# Mutations in an antibody Fv directed at a Simonsiella muelleri ABM domain

Target, an ABM domain-containing protein from Simonsiella muelleri: MIGAVSDCSVPLENQAEFEKLMSDFIRYTRRQPGCIYYDFGRVAGNSTQYIVVQKWATEADLENYLADPEFRLKVMKIIKLAKDLLAVETFNLLI

Starting Fv: VH: QVQLVQSGAEVKKPGSSVKVSCKASGGSSSTRGISWVRQAPGQGLEWMGSIGSLTGITNYAQKFQGRVTITADESTSTAYMELSSLRSEDTAVYYCARRTFTSLDHWGQGTLVTVSS VL: DIQMTQSPSSVSASVGDRVTITCRASQGVYLWLNWYQQKPGKAPKLLIYAFSNLQSGVPSRFSGSGSGTDFTLTISSLQPEDFATYYCQQLRRGGTFGQGTKVEIK

Here is the predicted structure of the unmutated complex.
Amino acid sequence: MIGAVSDCSVPLENQAEFEKLMSDFIRYTRRQPGCIYYDFGRVAGNSTQYIVVQKWATEADLENYLADPEFRLKVMKIIKLAKDLLAVETFNLLI
Amino acid sequence: QVQLVQSGAEVKKPGSSVKVSCKASGGSSSTRGISWVRQAPGQGLEWMGSIGSLTGITNYAQKFQGRVTITADESTSTAYMELSSLRSEDTAVYYCARRTFTSLDHWGQGTLVTVSS
Amino acid sequence: DIQMTQSPSSVSASVGDRVTITCRASQGVYLWLNWYQQKPGKAPKLLIYAFSNLQSGVPSRFSGSGSGTDFTLTISSLQPEDFATYYCQQLRRGGTFGQGTKVEIK
């Protein structure tokens, strides 16, 4: 199984639109083969910081998701609302 | 406005090590997603490795595996790249760059490391 | 490792010329294809990210296109300040660069 984490900073004025686009993106992502979960939340004590957590059945499932043109179309809309969207960090889940 | 300021030029002997620093300021997290890229005189850009902002997971180019160590100190907003067992072909300008989801969007000024006997 | 093959290695062009630089990846890089400009003695500068998106402050004469493994940087009308070396880079796995393309004054 593959875990993934990422974070981003979203200016206060963009947060309503960001959360709206993220809801659509999460719905799309959760339907992808091998997506076990995909959730996001605001960091406690930091009003502009969000964390995304993911779990995927296999590396191949994650690869197929990233290769999907729909992924690009949706994520590029979200990137425009964030100041600092950082690289996704992946790891093997042992348990 | 993210800014990356690197340590000064160094002259090293073959077989020694060098540690280049990259101090980040502005933007969100200062050491988040730092990559290291070098450029030998008259040559192209060569990716060396990166460190992840959340987990601290390092990823090294196969060529440098075992010789490079990338670290970050969040308390000082500084990332480091250490290259050991230096050879004359390691003479290069070493850049740090901030990695975003898509790209390397901000770069340090570069650090010249000269390896000579 | 994903290998990046960039061509041509150099181009001699005049101001106003259309310049096209190509980049081929050894395997799919999805959205993780970028273009950088580098002038002598300077750090690289991001021009285009996610293969077709213009970085803020980059003139509209620069454009990027492509898909899968084949990508193109185009300068529609070369200006004096565009004489530089251009690199493609993938960030899908690691961060491999192409060999570079030097754009020179004819």

The site combined a helical face (E63, L66, F71, R72, V75, M76, I79), a loop (D84 to V88) and neighbouring strands (V5 to D7, E89). VL lay against the helices, while VH lay mainly along the loop and strands. Numbering is sequential along each chain, and residues without a VH or VL label belong to the target.

Nothing was tested at the bench: all structures and binding effects were computed. Each candidate was built on and compared with the best design so far, the template.

## VH S28T + VL R92F

VH S28 hydrogen-bonded to D84, and VL R92 formed a salt bridge with E63. The candidate scored above the starting design and became the template. VH T28 kept a backbone hydrogen bond to D84 and packed against it, while VL F92 rested on E63. Added packing may have outweighed the lost salt bridge, although neither mutation could be credited alone.

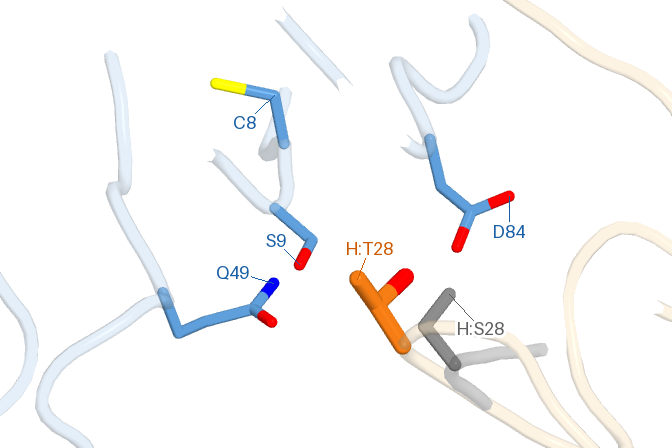
VH S28T near C8, S9, Q49 and D84, with the old side chain gray, the new one orange and target residues blue. The close-ups each come from a single predicted structure, whose polar contacts are dashed; the text counts only contacts that most of the models share.

## VH L54F + VL L31E

VH L54 lay across V5, S6 and D7, with a backbone hydrogen bond to E89; VL L31 packed against F71. The pair was predicted to destabilize the complex severely and was discarded. No reliable binding mode emerged. A larger ring against the strand, or a charge beside F71, could have been responsible.

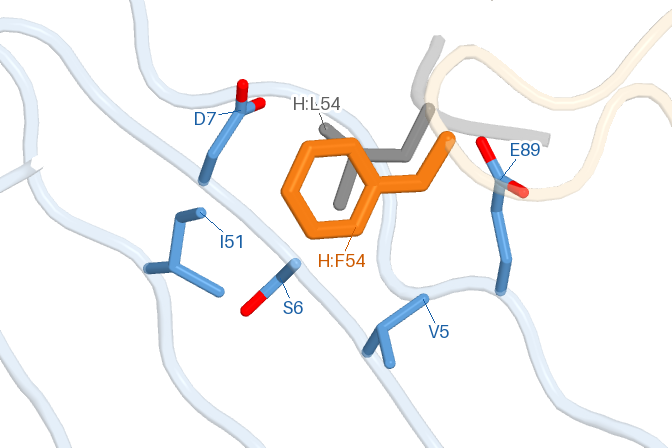
VH L54F near V5, S6, D7 and E89.

## VH F101S + VL S52W

VH F101, in CDR-H3, packed against V75, L85 and V88 and shared a backbone hydrogen bond with L85. VL S52 hydrogen-bonded to R72. This candidate scored below the template. Both replacements merely grazed the target, and VL A50 and VL N53 lost their bonds to R72. Serine probably left a hydrophobic patch uncovered, while tryptophan may have disturbed the polar contacts around R72.

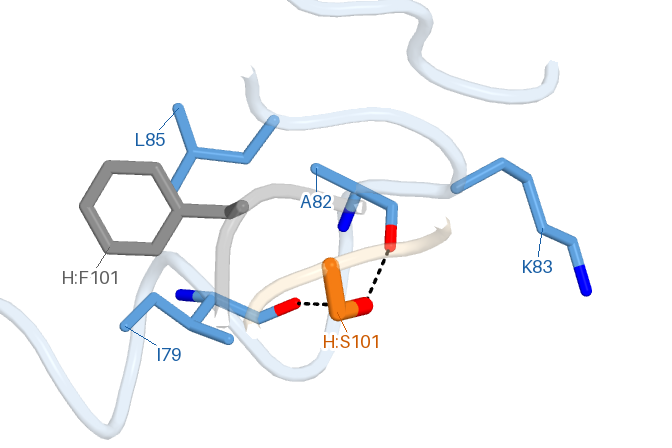
VH F101S near I79, A82 and L85, with the old binder laid onto the new pose.

## VH G27S + VH R98V

VH G27 brushed K83 and D84, and VH R98 formed a salt bridge with D84. The candidate scored level with the template, which was retained. VH S27 made no lasting contact and VH V98 only brushed L86, suggesting that this salt bridge was dispensable.

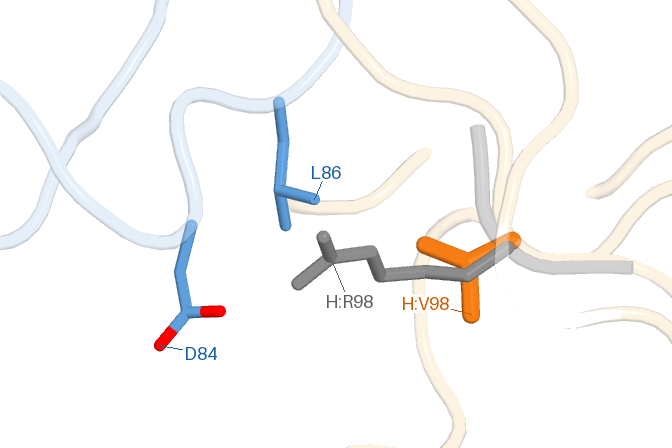
VH R98V near D84 and L86.

## VL A50L + VL S52N

In CDR-L2, VL A50 packed against M76 and hydrogen-bonded to R72 through its backbone; VL S52 also bonded to R72. The candidate scored far below the template. VL L50 still touched M76 and VL N52 still bonded to R72, but R72 lost its bonds to VL positions 50 and 53, and VL Y30 its bond to E63. The larger side chains may have displaced VL from the helices.

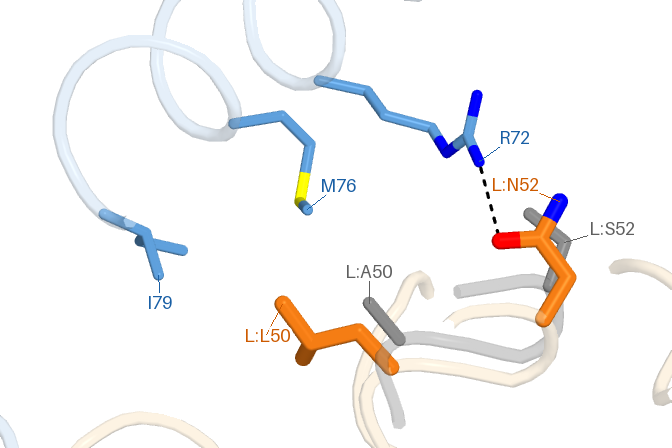
VL A50L + VL S52N near R72, M76 and I79.

## VL W32I + VL R93K

VL W32 covered L66 and F71, while VL R93 formed salt bridges with E59 and E63. A large predicted destabilization ruled this candidate out. VL K93 preserved the salt bridges, but VL I32 had no sustained contact, and VL Y30 lost its hold on E63. The missing indole, a broad hydrophobic surface, seemed the likelier cause.

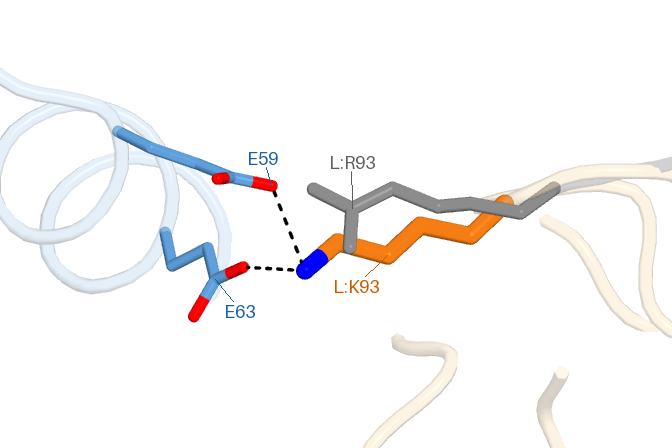
VL R93K near E59 and E63.

## VH S29G + VH F101Y

VH S29 lightly touched L86, and VH F101 occupied the patch around V75, L85 and V88. Predicted stability was essentially unchanged, and the template stood. VH G29 made no lasting contact. VH Y101 packed against V75, I79 and V88 without the backbone bond to L85, so keeping an aromatic ring appeared sufficient.

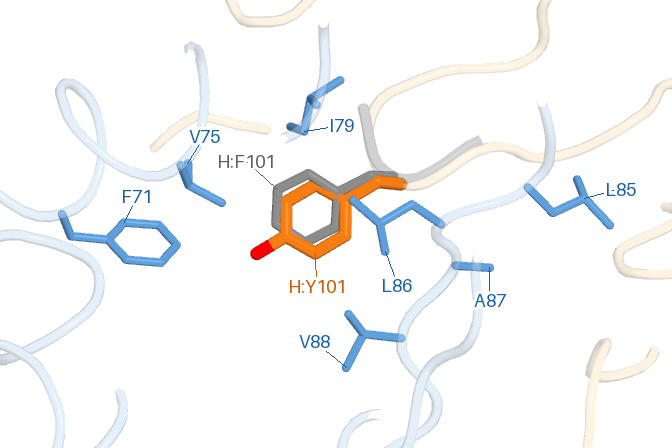
VH F101Y near V75, I79, L85 and V88.

## VH T55S + VH F101Q

VH T55 packed against and hydrogen-bonded to E89, while VH F101 covered its hydrophobic patch. These mutations were predicted to destabilize the complex and were dropped. The pose shifted, leaving VH S55 in marginal contact with E89. VH Q101 bonded to the A82 backbone and touched L85 but left V75 and V88, probably a poor exchange for the ring's packing.

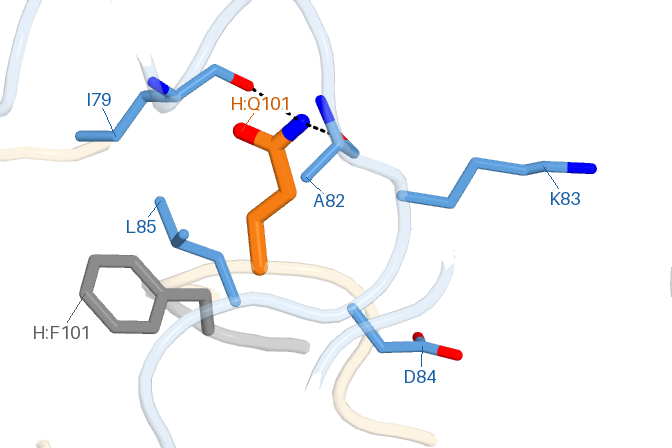
VH F101Q near I79, A82 and L85, with the old binder laid onto the new pose.

## VH S53G + VL F51W

VH S53 touched L86 and hydrogen-bonded to E89; VL F51 lay against R72. The candidate scored about the same as the template and was not adopted. VH G53 lost those contacts, whereas VL W51 remained against R72, and VL L31 exchanged F71 for M76. Either both mutations were tolerated or their effects cancelled.

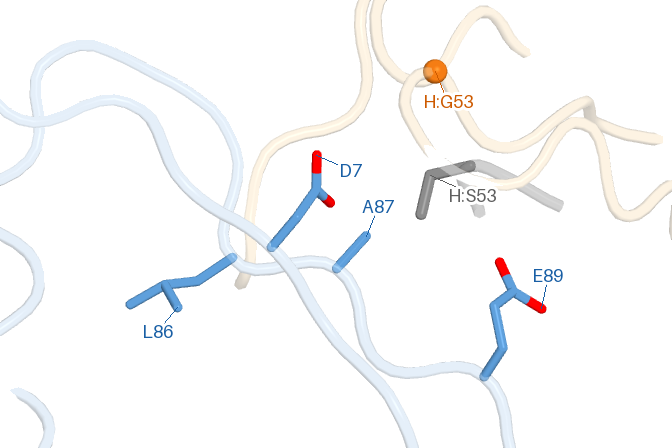
VH S53G near D7, L86 and E89.

## VH G56R + VL W32Y

VH G56 lay at the fringe of E89, and VL W32 packed against L66 and F71. The result scored below the template. VH R56 formed no salt bridge with E89, and VL Y32 only skimmed L66. Like isoleucine, tyrosine seemed unable to match the reach of tryptophan.

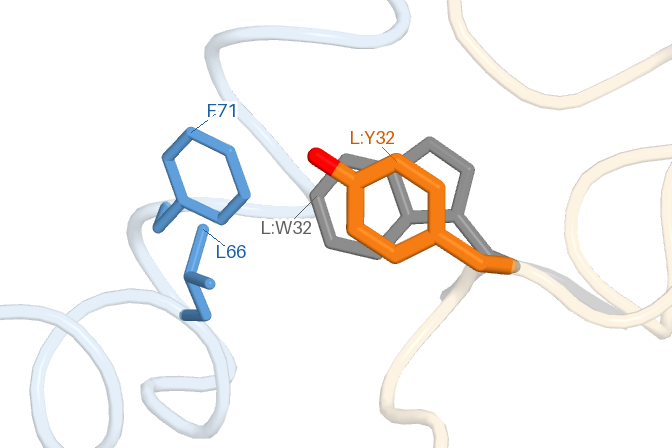
VL W32Y near L66 and F71.

## VH F101L + VL S52R

VH F101 contacted V75, L85 and V88, and VL S52 bonded to R72. Together the mutations were predicted to destabilize the complex greatly, leaving the template in place. VH L101 still packed against I79, L85 and V88 and kept its backbone bond. VL R52, however, brought positive charge close to R72, which lost its bonds to VL A50 and VL N53. Repulsion was a plausible cause, though the leucine may have contributed.

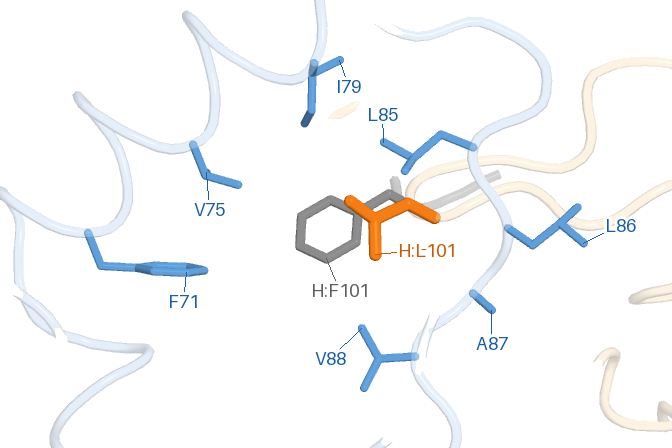
VH F101L near V75, I79, L85 and V88.

## VL Y30H + VL F92K

VL Y30 hydrogen-bonded to E63 and packed against E63, L66 and A67; VL F92 rested on E63. This pair scored below the template. VL H30 kept the tyrosine's contacts. VL K92 gained a salt bridge with E63, but VL R93 lost its own, and VL W32 left F71. The lysine may simply have competed with its neighbour for the same carboxylate.

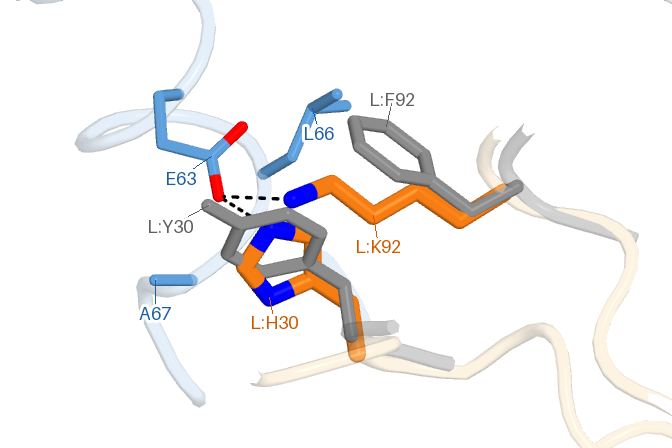
VL Y30H + VL F92K near E63, L66 and A67.

## VH T28S + VH T58A

VH T28 packed against D84 and bonded to it through the backbone, while VH T58 had no persistent target contact. The pair was predicted to stabilize the complex and was carried forward. The restored VH S28 hydrogen-bonded to D84, and VH A58 stayed off the target. CDR-H3 gained packing on L85 and L86 but lost other contacts, including the VH F101 backbone bond. These exchanges did not clearly explain the gain.

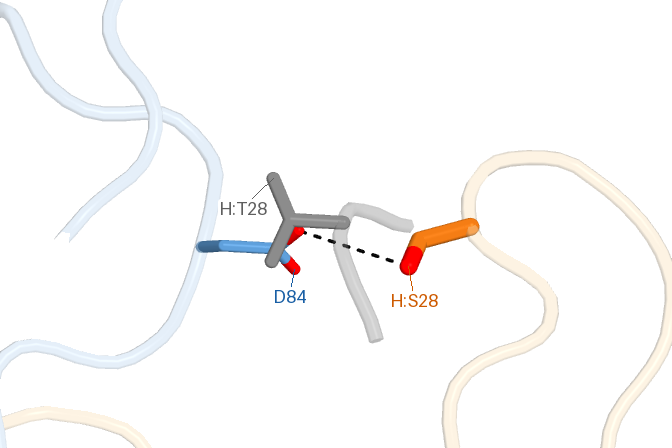
VH T28S near D84, with the old binder laid onto the new pose.

## VH S30H + VH D105K

Neither VH S30 nor VH D105 made sustained contact with the target. The candidate scored above the template and replaced it. VH H30 packed against and hydrogen-bonded to D84, while VH R98 lost its salt bridge there. Histidine's greater reach offered a likely explanation, although VH K105, still off the target, could have acted indirectly.

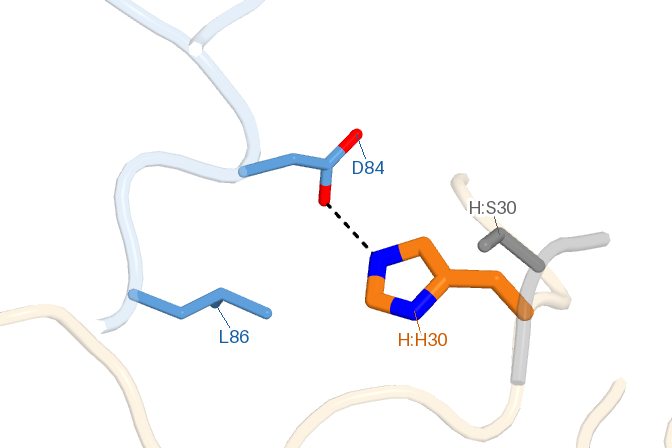
VH S30H near D84 and L86.

## VH F101S + VL F92L

In this template, VH F101 packed against V75, I79 and L85, with its backbone again bonded to L85, and VL F92 touched L66. The candidate scored far below the template and was rejected. Its placement on the target was too uncertain to assign contacts. Removing an aromatic ring from each chain may have weakened both hydrophobic footholds.

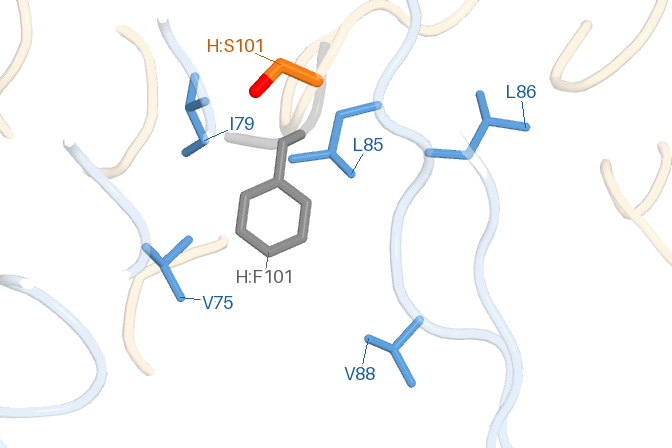
VH F101S near V75, I79, L85 and V88.

## The resulting design

The best design carried VH S30H + VH T58A + VH D105K + VL R92F. It scored far above the starting Fv, and its interface was predicted with confidence.

Its sequence was: VH: QVQLVQSGAEVKKPGSSVKVSCKASGGSSHTRGISWVRQAPGQGLEWMGSIGSLTGIANYAQKFQGRVTITADESTSTAYMELSSLRSEDTAVYYCARRTFTSLKHWGQGTLVTVSS VL: DIQMTQSPSSVSASVGDRVTITCRASQGVYLWLNWYQQKPGKAPKLLIYAFSNLQSGVPSRFSGSGSGTDFTLTISSLQPEDFATYYCQQLFRGGTFGQGTKVEIK

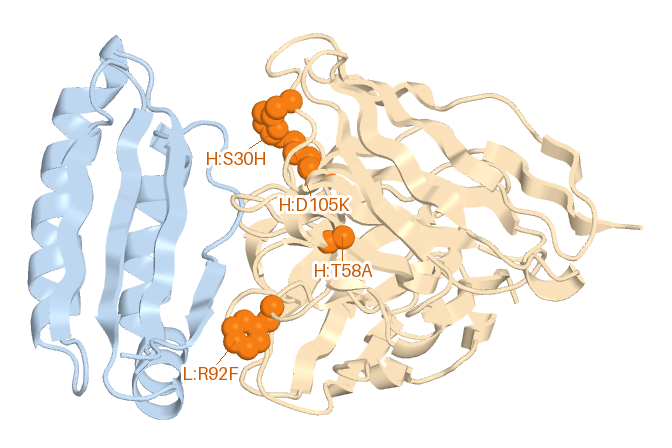
The final complex, with the target pale blue, the binder pale orange and side chains differing from the start as orange spheres.

## What the predictions favored

Because mutations came in pairs, preferences at single positions remained inferences. The predictions favored two aromatic anchors: phenylalanine or tyrosine at VH 101 against V75, I79 and the L85 loop, and tryptophan at VL 32 over L66 and F71. Small residues at VL 50 and 52 suited the hydrogen bonds around R72. Near E63, the preferred arrangement was tyrosine at VL 30, phenylalanine at VL 92 and a basic residue at VL 93, within reach of E59.

Along the loop and strands, the best design placed hydrogen-bonding VH S28 and VH H30 at D84, VH L54 across V5 to D7, and VH T55 at E89. The predictions argued against small or polar replacements for the aromatic anchors, bulk or positive charge at VL 52, a second basic residue beside VL R93, and the combination of a ring at VH 54 with an acid at VL 31.